The starting design was an antibody Fv that lay across a mostly helical face of its target, a bacterial globin. CDR-H2 supplied a row of aromatic side chains, while CDR-H3 and the light chain held the neighbouring surface.

Target sequence: MASLYQRIGGYDVIAAIIEDLFNSLRTDPAFARFASGRSFDSQARAHQLLIEQMCDLSGGPCRYLGRDMKTAHAGLGITEAEWNANMQYAAAALAKNGIGEAEKTDFLALFERYRHDIVEA

Starting design: VH: QITLKESGPTLVKPTQTLTLTCTFSGFSLSTDGMSFSWIRQPPGKALEWLALIFYFDFKYNNPSLKSRLTVTKDTSKNQVVLTMTNMDPVDTATYYCARSDGGLTLDYWGQGTLVTVSS VL: DIQMTQSPSSLSTSVGDRVTITCRASQGIREFLAWYQQKPGKAPKLLIYEASNLQSGVASRFSGSGSGTDFTFTISSLQPEDVATYFCQQSFISLTTFGQGTKLEIK

Predicted starting complex, target first:
């Protein structure tokens, strides 16, 4: 069976999905606190790390080189409501990029695995 | 105390529609991050996953059965409902609901209900 | 589908013995494998998640290891209450799939 990476359509498609997700988060006032005080380079690095992580987790030719999810999000106070909105935006980003139902489910499940490491409240 | 309990008919006739309700307690459906699955186990056979509903309302049905399955949730009643159309004797199984709290791992299961399909 | 091949299909051993059950995935699933215990007439109970993490409230004699395609479940010292069927689940992708199970009995 082809990897999720192959079934989704590869790196550029993952990058497009993640860009659409970040655009949704950037324009939502509920997520403004995650951009405050951060340099452009720091935000760009976080964006690129998520692309690499999804590429890696989905079976692509990438290696996630960032911190583990618990360490990376420690102290941010991410709430259940914020995580739920993030997942809704991720589902919308997948739909916008024409991803099939099985592949959407699998991609969303990759995010869902980190819920306990990321949500603090 | 977290519990899940399946309810519905234990005997249905071929071609009838099965409706099973999973009622849960010890947590709220309005709590973000809880996802639910329906699983069945035919007598003497392996568990078969039927359907998933994520807490953010995304749903996925087993493709071999997808046109027969509908999963819904009712937050006010703490319930998840499975509807399965056009039942056949081969669908005789114990039906379980189960939840996941992060990913696809099923941390709590209902006790199961045996559904027999016969004329 | 990711096929889960579990062995042995049944096992009969003595109280106090070390029990080892294996599960193999038809393709890599990283660490996303769970182990369940199902006693006769009862609902499955989660024991191990993500290959090696002990679920809260589960006895420390249960453990798991492995990654990729090959996974091992161990009971360090079998107790009478451990008579059950044990099965694995790949929790990596939908359609999530289960091993056929290992029926564990006491001699």
């Amino acid at each position: 069976m082809a990897s999720l990476y192959q079934r989704i359509g590869g790196y550029d498609v993952i990058a497009a999905i993640i860009e659409d997700l970040f655009n949704s988060l950037r324009t939502d006032p509920a997520f403004a606190r995650f951009a405050s005080g951060r340099s452009f380079d720091s935000q760009a690095r976080a964006h690129q790390l998520l692309i690499e992580q999804m590429c890696d987790l989905s079976g692509g030719p990438c290696r996630y080189l960032g911190r583990d999810m618990k360490t990376a999000h420690a102290g941010l106070g991410i709430t259940e409501a914020e995580w739920n909105a993030n997942m809704q935006y991720a589902a919308a980003a997948l739909a916008k990029n024409g991803i099939g139902e099985a592949e959407k489910t699998d991609f969303l499940a990759l995010f869902e695995r980190y819920r306990h490491d990321i949500v603090e409240a | 105390q977290i519990t899940l309990k399946e309810s519905g008919p234990t005997l249905v006739k071929p071609t009838q529609t099965l409706t099973l309700t999973c009622t849960f307690s010890g947590f709220s459906l309005s709590t973000d991050g809880m996802s639910f699955s329906w699983i069945r186990q035919p007598p003497g056979k392996a568990l078969e996953w039927l359907a998933l509903i994520f807490y953010f309302d995304f749903k996925y049905n087993n493709p071999s059965l997808k046109s027969r399955l509908t999963v819904t949730k009712d937050t006010s009643k703490n319930q998840v409902v499975l509807t399965m159309t056009n039942m056949d004797p081969v669908d005789t199984a114990t039906y379980y609901c189960a939840r996941s709290d992060g990913g696809l791992t099923l941390d709590y299961w209902g006790q199961g209900t045996l559904v027999t399909v016969s004329s | 589908d990711i096929q889960m091949t579990q062995s042995p299909s049944s096992l009969s051993t003595s109280v106090g013995d070390r029990v080892t059950i294996t599960c193999r995935a038809s393709q890599g699933i990283r660490e996303f494998l769970a182990w369940y215990q199902q006693k006769p007439g009862k609902a499955p109970k989660l024991l191990i998640y993500e290959a090696s993490n002990l679920q809260s409230g589960v006895a420390s004699r249960f453990s798991g290891s492995g990654s990729g395609t090959d996974f091992t479940f161990t009971i360090s010292s079998l107790q009478p209450e451990d008579v059950a069927t044990y099965f694995c689940q790949q929790s990596f992708i939908s359609l999530t799939t289960f091993g056929q199970g290992t029926k564990l009995e006491i001699k």

Binder residues are marked VH or VL and numbered sequentially along each chain, and unmarked residues belong to the target. All structures, and all judgements of whether binding rose, fell or held, were computed rather than measured.

The VH aromatics covered a patch that included N84, M87, T105 and L108. VH D101 formed a salt bridge with R115, and CDR-L3 ran from R113 to D106.

The first step was VL F92E, at a CDR-L3 phenylalanine whose backbone hydrogen-bonded to R113. Here the replacement raised predicted binding, and the variant became the working design. The glutamate only grazed R113. Elsewhere, VH Y55 gained packing on R115, and VL R30 exchanged a salt bridge with D56 for a hydrogen bond to the L57 backbone. An acid may have suited the positive surroundings of R113, although no direct salt bridge appeared.

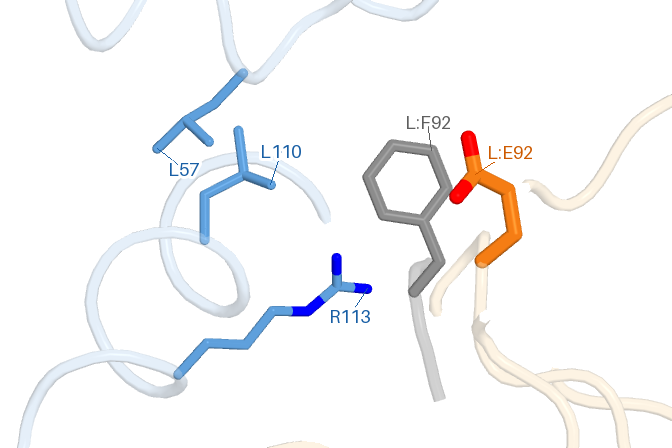
VL F92E is shown with the old side chain in gray, the new one in orange, and target residues L57, L110 and R113 in blue. In every panel, a dashed line is a polar contact in that particular model; only those that persist from model to model count as bonds in the text.

VH F54M replaced a CDR-H2 ring that rested against T105. With it, the binder was expected to bind less tightly. Methionine found no lasting contact, and the hydrogen bond from VL S91 to R113 disappeared. A flexible chain probably filled this space less well than a flat ring.

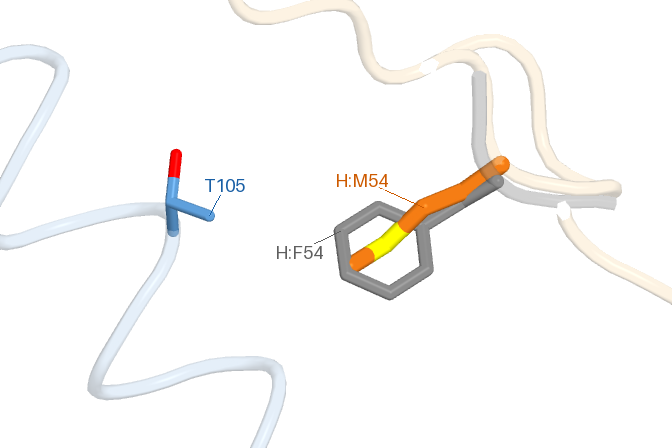
VH F54M is shown beside T105.

The next step combined VH D32G in CDR-H1 with VH L52N in CDR-H2. In the working design, the aspartate's backbone hydrogen-bonded to R115, and the leucine just brushed T105. When the pair was introduced, predicted binding was greatly weakened. The complex could not be modelled reliably. Glycine may have loosened its loop, or asparagine may have disturbed the binder's own packing, but their effects could not be separated.

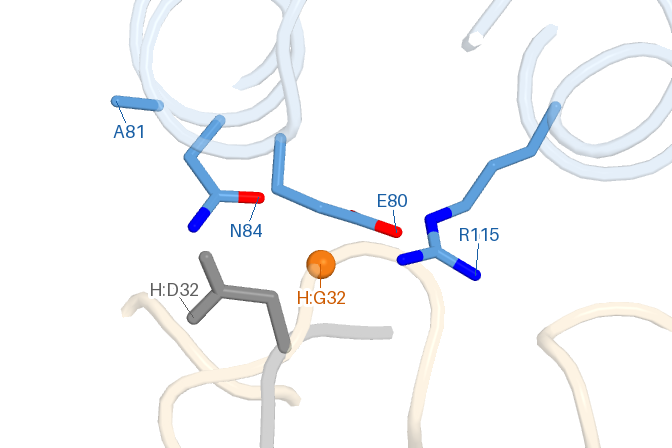
VH D32G, laid onto the earlier design's pose, is shown near E80, A81, N84 and R115.

VH F58Y and VL I93V were evaluated together. The CDR-H2 phenylalanine lay against K104, T105 and L108, while the CDR-L3 isoleucine skimmed R7 and D106. This binder was predicted to bind more weakly than the working design. Tyrosine kept the packing and added hydrogen bonds to T105 and the E101 backbone, and valine remained in marginal contact. The contacts did not explain the decline, a reminder that extra hydrogen bonds need not improve a design.

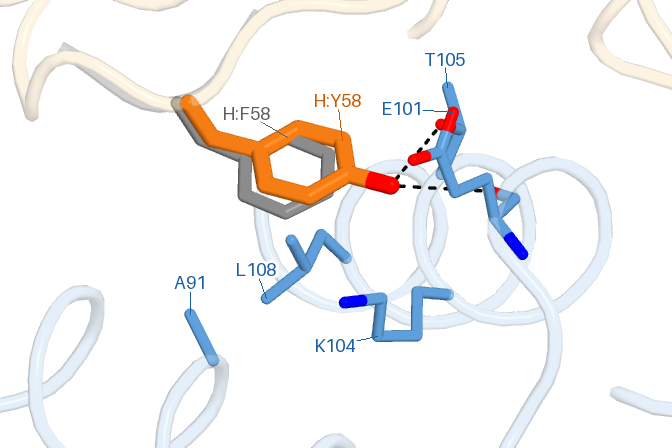
VH F58Y is shown among A91, E101, K104, T105 and L108.

VH L52Y enlarged the leucine that scarcely reached T105. Applied to the working design, it strongly disfavored computed binding. Tyrosine made no stable target contact, and VL S94 lost its hydrogen bond to the T105 backbone. The bulkier ring may have crowded neighbouring binder loops.

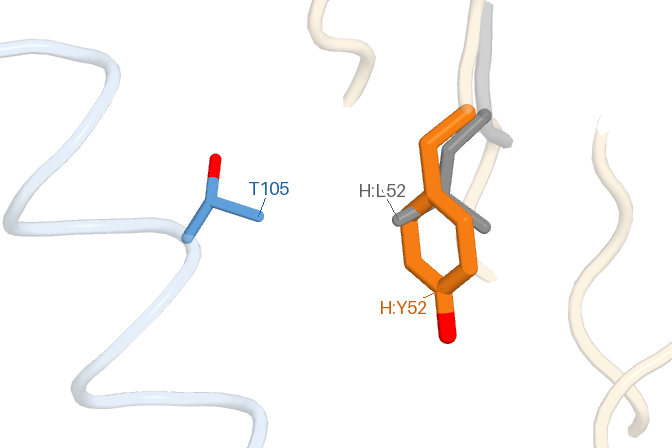
VH L52Y is shown near T105.

VH Y60N removed a CDR-H2 ring that covered E101, A102 and T105. On this replacement, predicted binding suffered badly. No dependable placement on the target emerged. Asparagine was probably too small to cover the same stretch of helix.

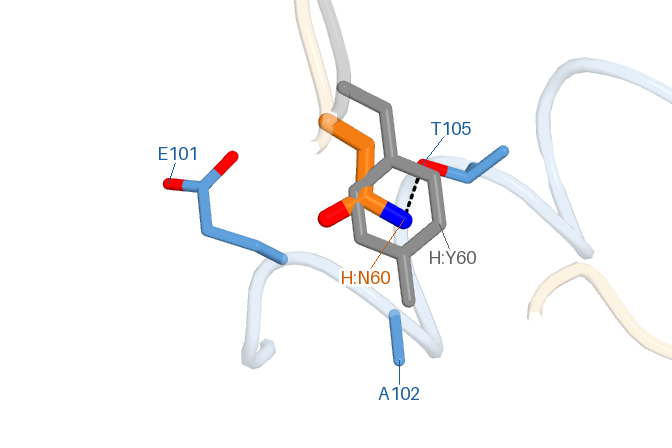
VH Y60N is shown with E101, A102 and T105.

VH D101L changed the CDR-H3 aspartate that paired with R115 and hydrogen-bonded to H116. Here the replacement lowered predicted binding sharply. Leucine held no consistent contact, and VH Y55 lost its packing on W83 and E112. A hydrocarbon side chain offers neither charge nor hydrogen bonding, which likely made it a poor match for this polar site.

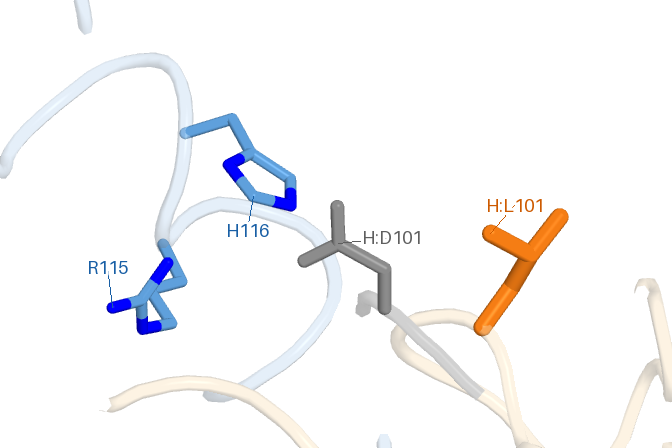
VH D101L is shown beside R115 and H116.

VL I93D put an acid where isoleucine lightly touched R7 and D106. With it, the binder was expected to bind far less tightly. Aspartate only grazed M1 and D106, and VL S94 lost its bond to the T105 backbone. Repulsion from D106 may have added to the cost of losing a nonpolar side chain.

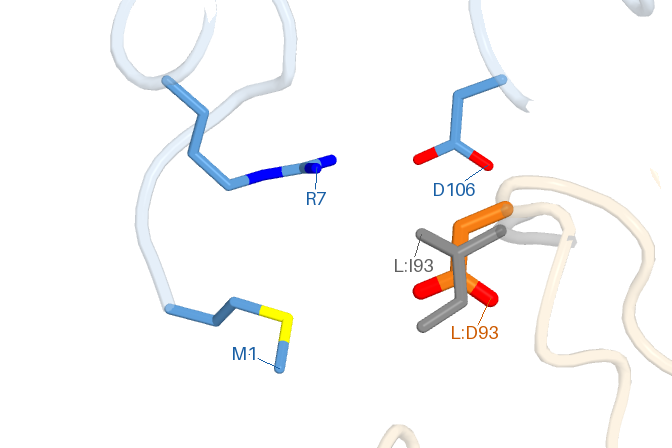
VL I93D is shown with M1, R7 and D106.

VL S91D and VL S94A changed two CDR-L3 serines. The first hydrogen-bonded to R113 through its backbone, and the second lay against T105 and hydrogen-bonded to T105 and D106. When both were introduced, predicted binding improved, and they joined VL F92E in the working design. VL D91 kept the backbone bond to R113. VL A94 gave up the hydroxyl's bonds but retained the T105 packing and its own backbone bond to D106. More negative charge near R113 may have helped, as may having no hydroxyl to strip of water, but neither replacement was tested alone.

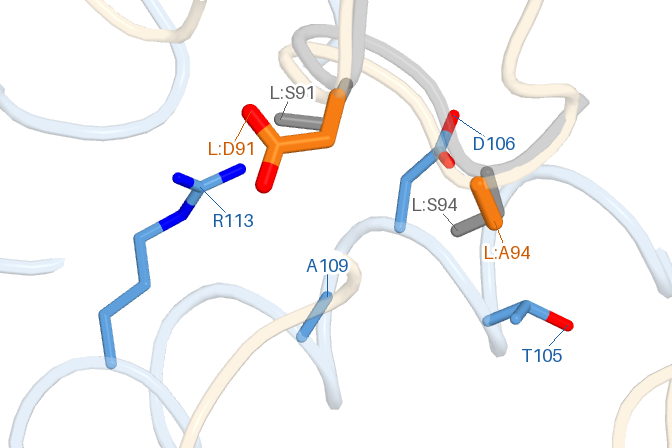
VL S94A and VL S91D are shown with T105, D106, A109 and R113.

VL Q27M was evaluated at a CDR-L1 glutamine that hydrogen-bonded to the backbone of M1. This binder was predicted to bind about as strongly as the working design, which kept its glutamine. Methionine leaned against M1 instead, apparently trading one modest contact for another at the target's terminus.

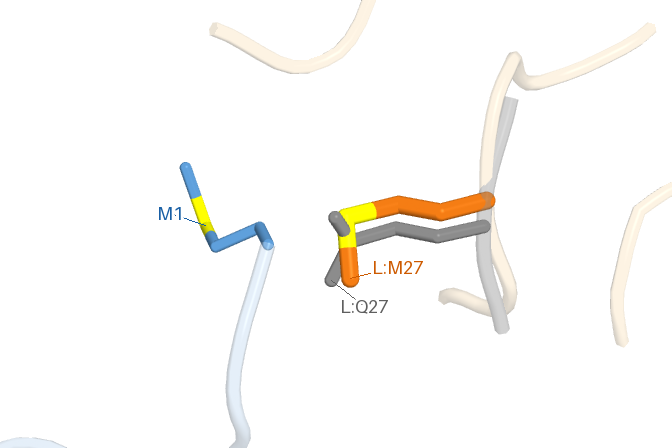
VL Q27M is shown next to M1.

VH Y60V and VL Q27W altered the tyrosine over E101, A102 and T105 and the glutamine bonded to M1. Applied to the working design, the pair heavily disfavored computed binding. Its position on the target could not be established. Tryptophan's share was unknown, but the result agreed with VH Y60N in suggesting that a small side chain could not stand in for the ring.

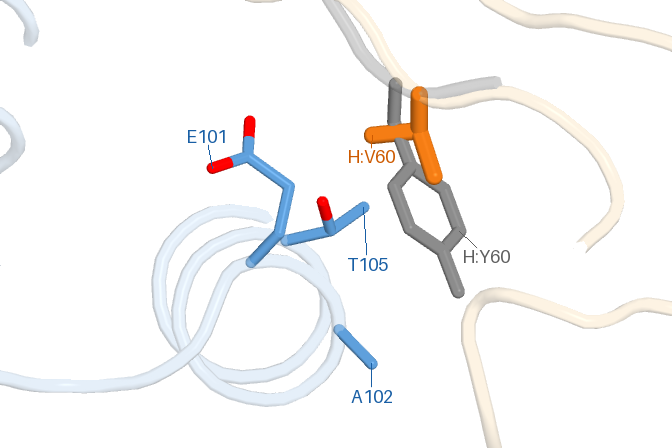
VH Y60V is shown with E101, A102 and T105.

VH D101N came with VL D91Y. The VH aspartate had engaged R115 and H116, and the VL aspartate's backbone had bonded to R113. For this pair, predicted binding suffered greatly. The hydrogen bonds to H116 and R113 survived, but the salt bridge with R115 did not. Each replacement removed a negative charge beside an arginine, so either could have contributed.

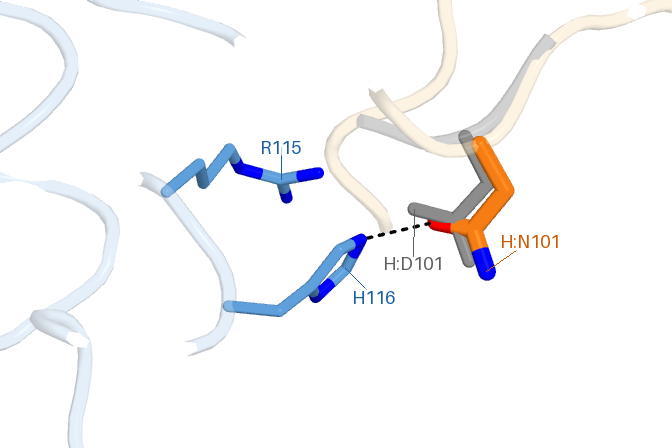
VH D101N is shown beside R115 and H116.

VH D101N was then paired with VL F32E, changing both the partner of R115 and H116 and a CDR-L1 ring that lay against R113. Here the replacements lowered predicted binding steeply. No trustworthy arrangement of the complex was found. A new acid near R113 evidently did not make up for losing the ring and the VH charge together.

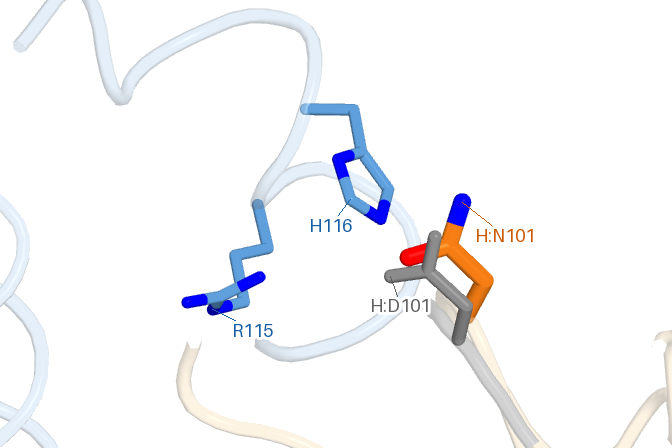
VH D101N is drawn with R115 and H116.

VL I93H replaced an isoleucine that by now nestled against M1 and D106. With it, the binder was expected to bind much less tightly. Histidine hydrogen-bonded to R7 but lost that packing, and VH Y55 no longer pressed on W83. Together with the aspartate result, this suggested that polar side chains fitted the position poorly.

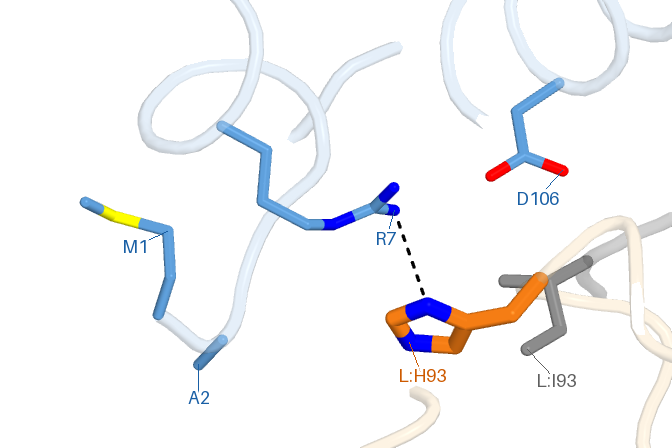
VL I93H is shown among M1, A2, R7 and D106.

VH Y55L was combined with VL R30G. The CDR-H2 tyrosine hydrogen-bonded to W83 and E112 and lay against both, as well as N84 and R115. The CDR-L1 arginine bonded to the L57 backbone, close to the like charge of R113. When the pair was introduced, predicted binding was severely weakened. The variant had no reliable modelled position, and any relief of repulsion was presumably outweighed by lost contacts.

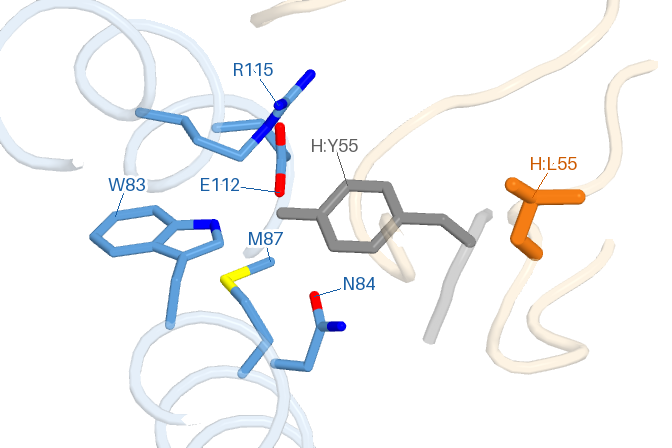
VH Y55L is shown with W83, N84, M87, E112 and R115.

VH F56R was evaluated at the CDR-H2 ring seated on M87 and L108. This binder was predicted to bind far more weakly than the working design. It could not be placed with confidence, plausibly because a charged group is costly to bury against two hydrophobic side chains.

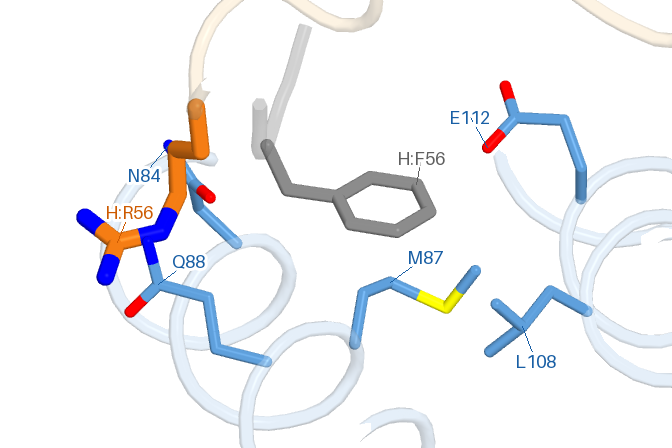
VH F56R, laid onto the earlier design's pose, is shown with N84, M87, Q88, L108 and E112.

VH Y55L was also made alone, removing the tyrosine that contacted W83, N84, E112 and R115. Applied to the working design, it strongly disfavored computed binding. Leucine touched only N84, and VH D101 lost its salt bridge with R115. Thus the predicted loss did not require VL R30G. Since VH D101L had in turn disturbed VH Y55, the tyrosine and aspartate probably supported each other.

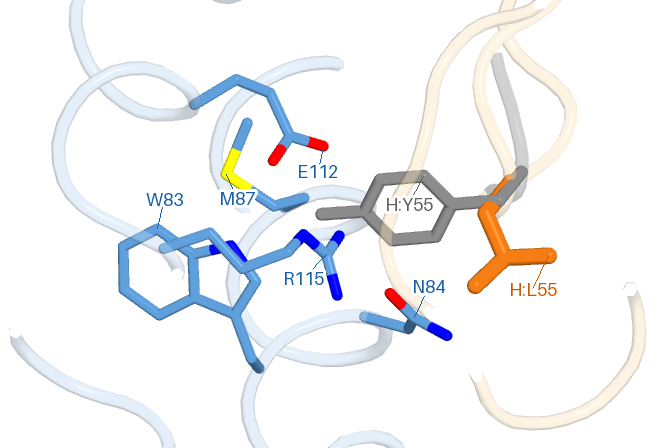
VH Y55L is drawn among W83, N84, M87, E112 and R115.

The best design overall carried VL F92E, VL S91D and VL S94A. It was predicted to bind far better than the start, and its interface was modelled with confidence.

Final design: VH: QITLKESGPTLVKPTQTLTLTCTFSGFSLSTDGMSFSWIRQPPGKALEWLALIFYFDFKYNNPSLKSRLTVTKDTSKNQVVLTMTNMDPVDTATYYCARSDGGLTLDYWGQGTLVTVSS VL: DIQMTQSPSSLSTSVGDRVTITCRASQGIREFLAWYQQKPGKAPKLLIYEASNLQSGVASRFSGSGSGTDFTFTISSLQPEDVATYFCQQDEIALTTFGQGTKLEIK

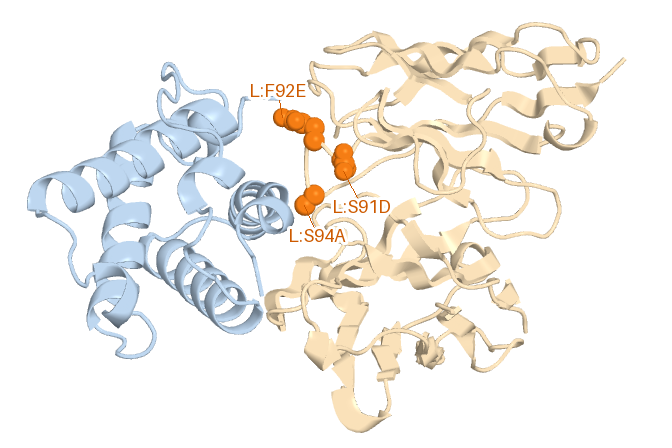
The whole final complex is shown with the target in pale blue, the binder in pale orange, and side chains that differ from the start as orange spheres.

Against this target, the predictions favored an aromatic CDR-H2: VH F54, VH F58 and VH Y60 around T105, VH F56 on M87 and L108, and VH Y55 bonding to W83 and E112. They also favored an acid at VH 101 to meet R115 and H116. In CDR-L3, the preferred combination was acids at VL 91 and VL 92 near R113, isoleucine at VL 93 and alanine at VL 94, while VL 27 accepted either glutamine or methionine. The predictions argued against replacing the CDR-H2 rings with smaller, flexible or charged side chains, adding bulk at VH 52, neutralizing VH 101, or placing a polar residue at VL 93.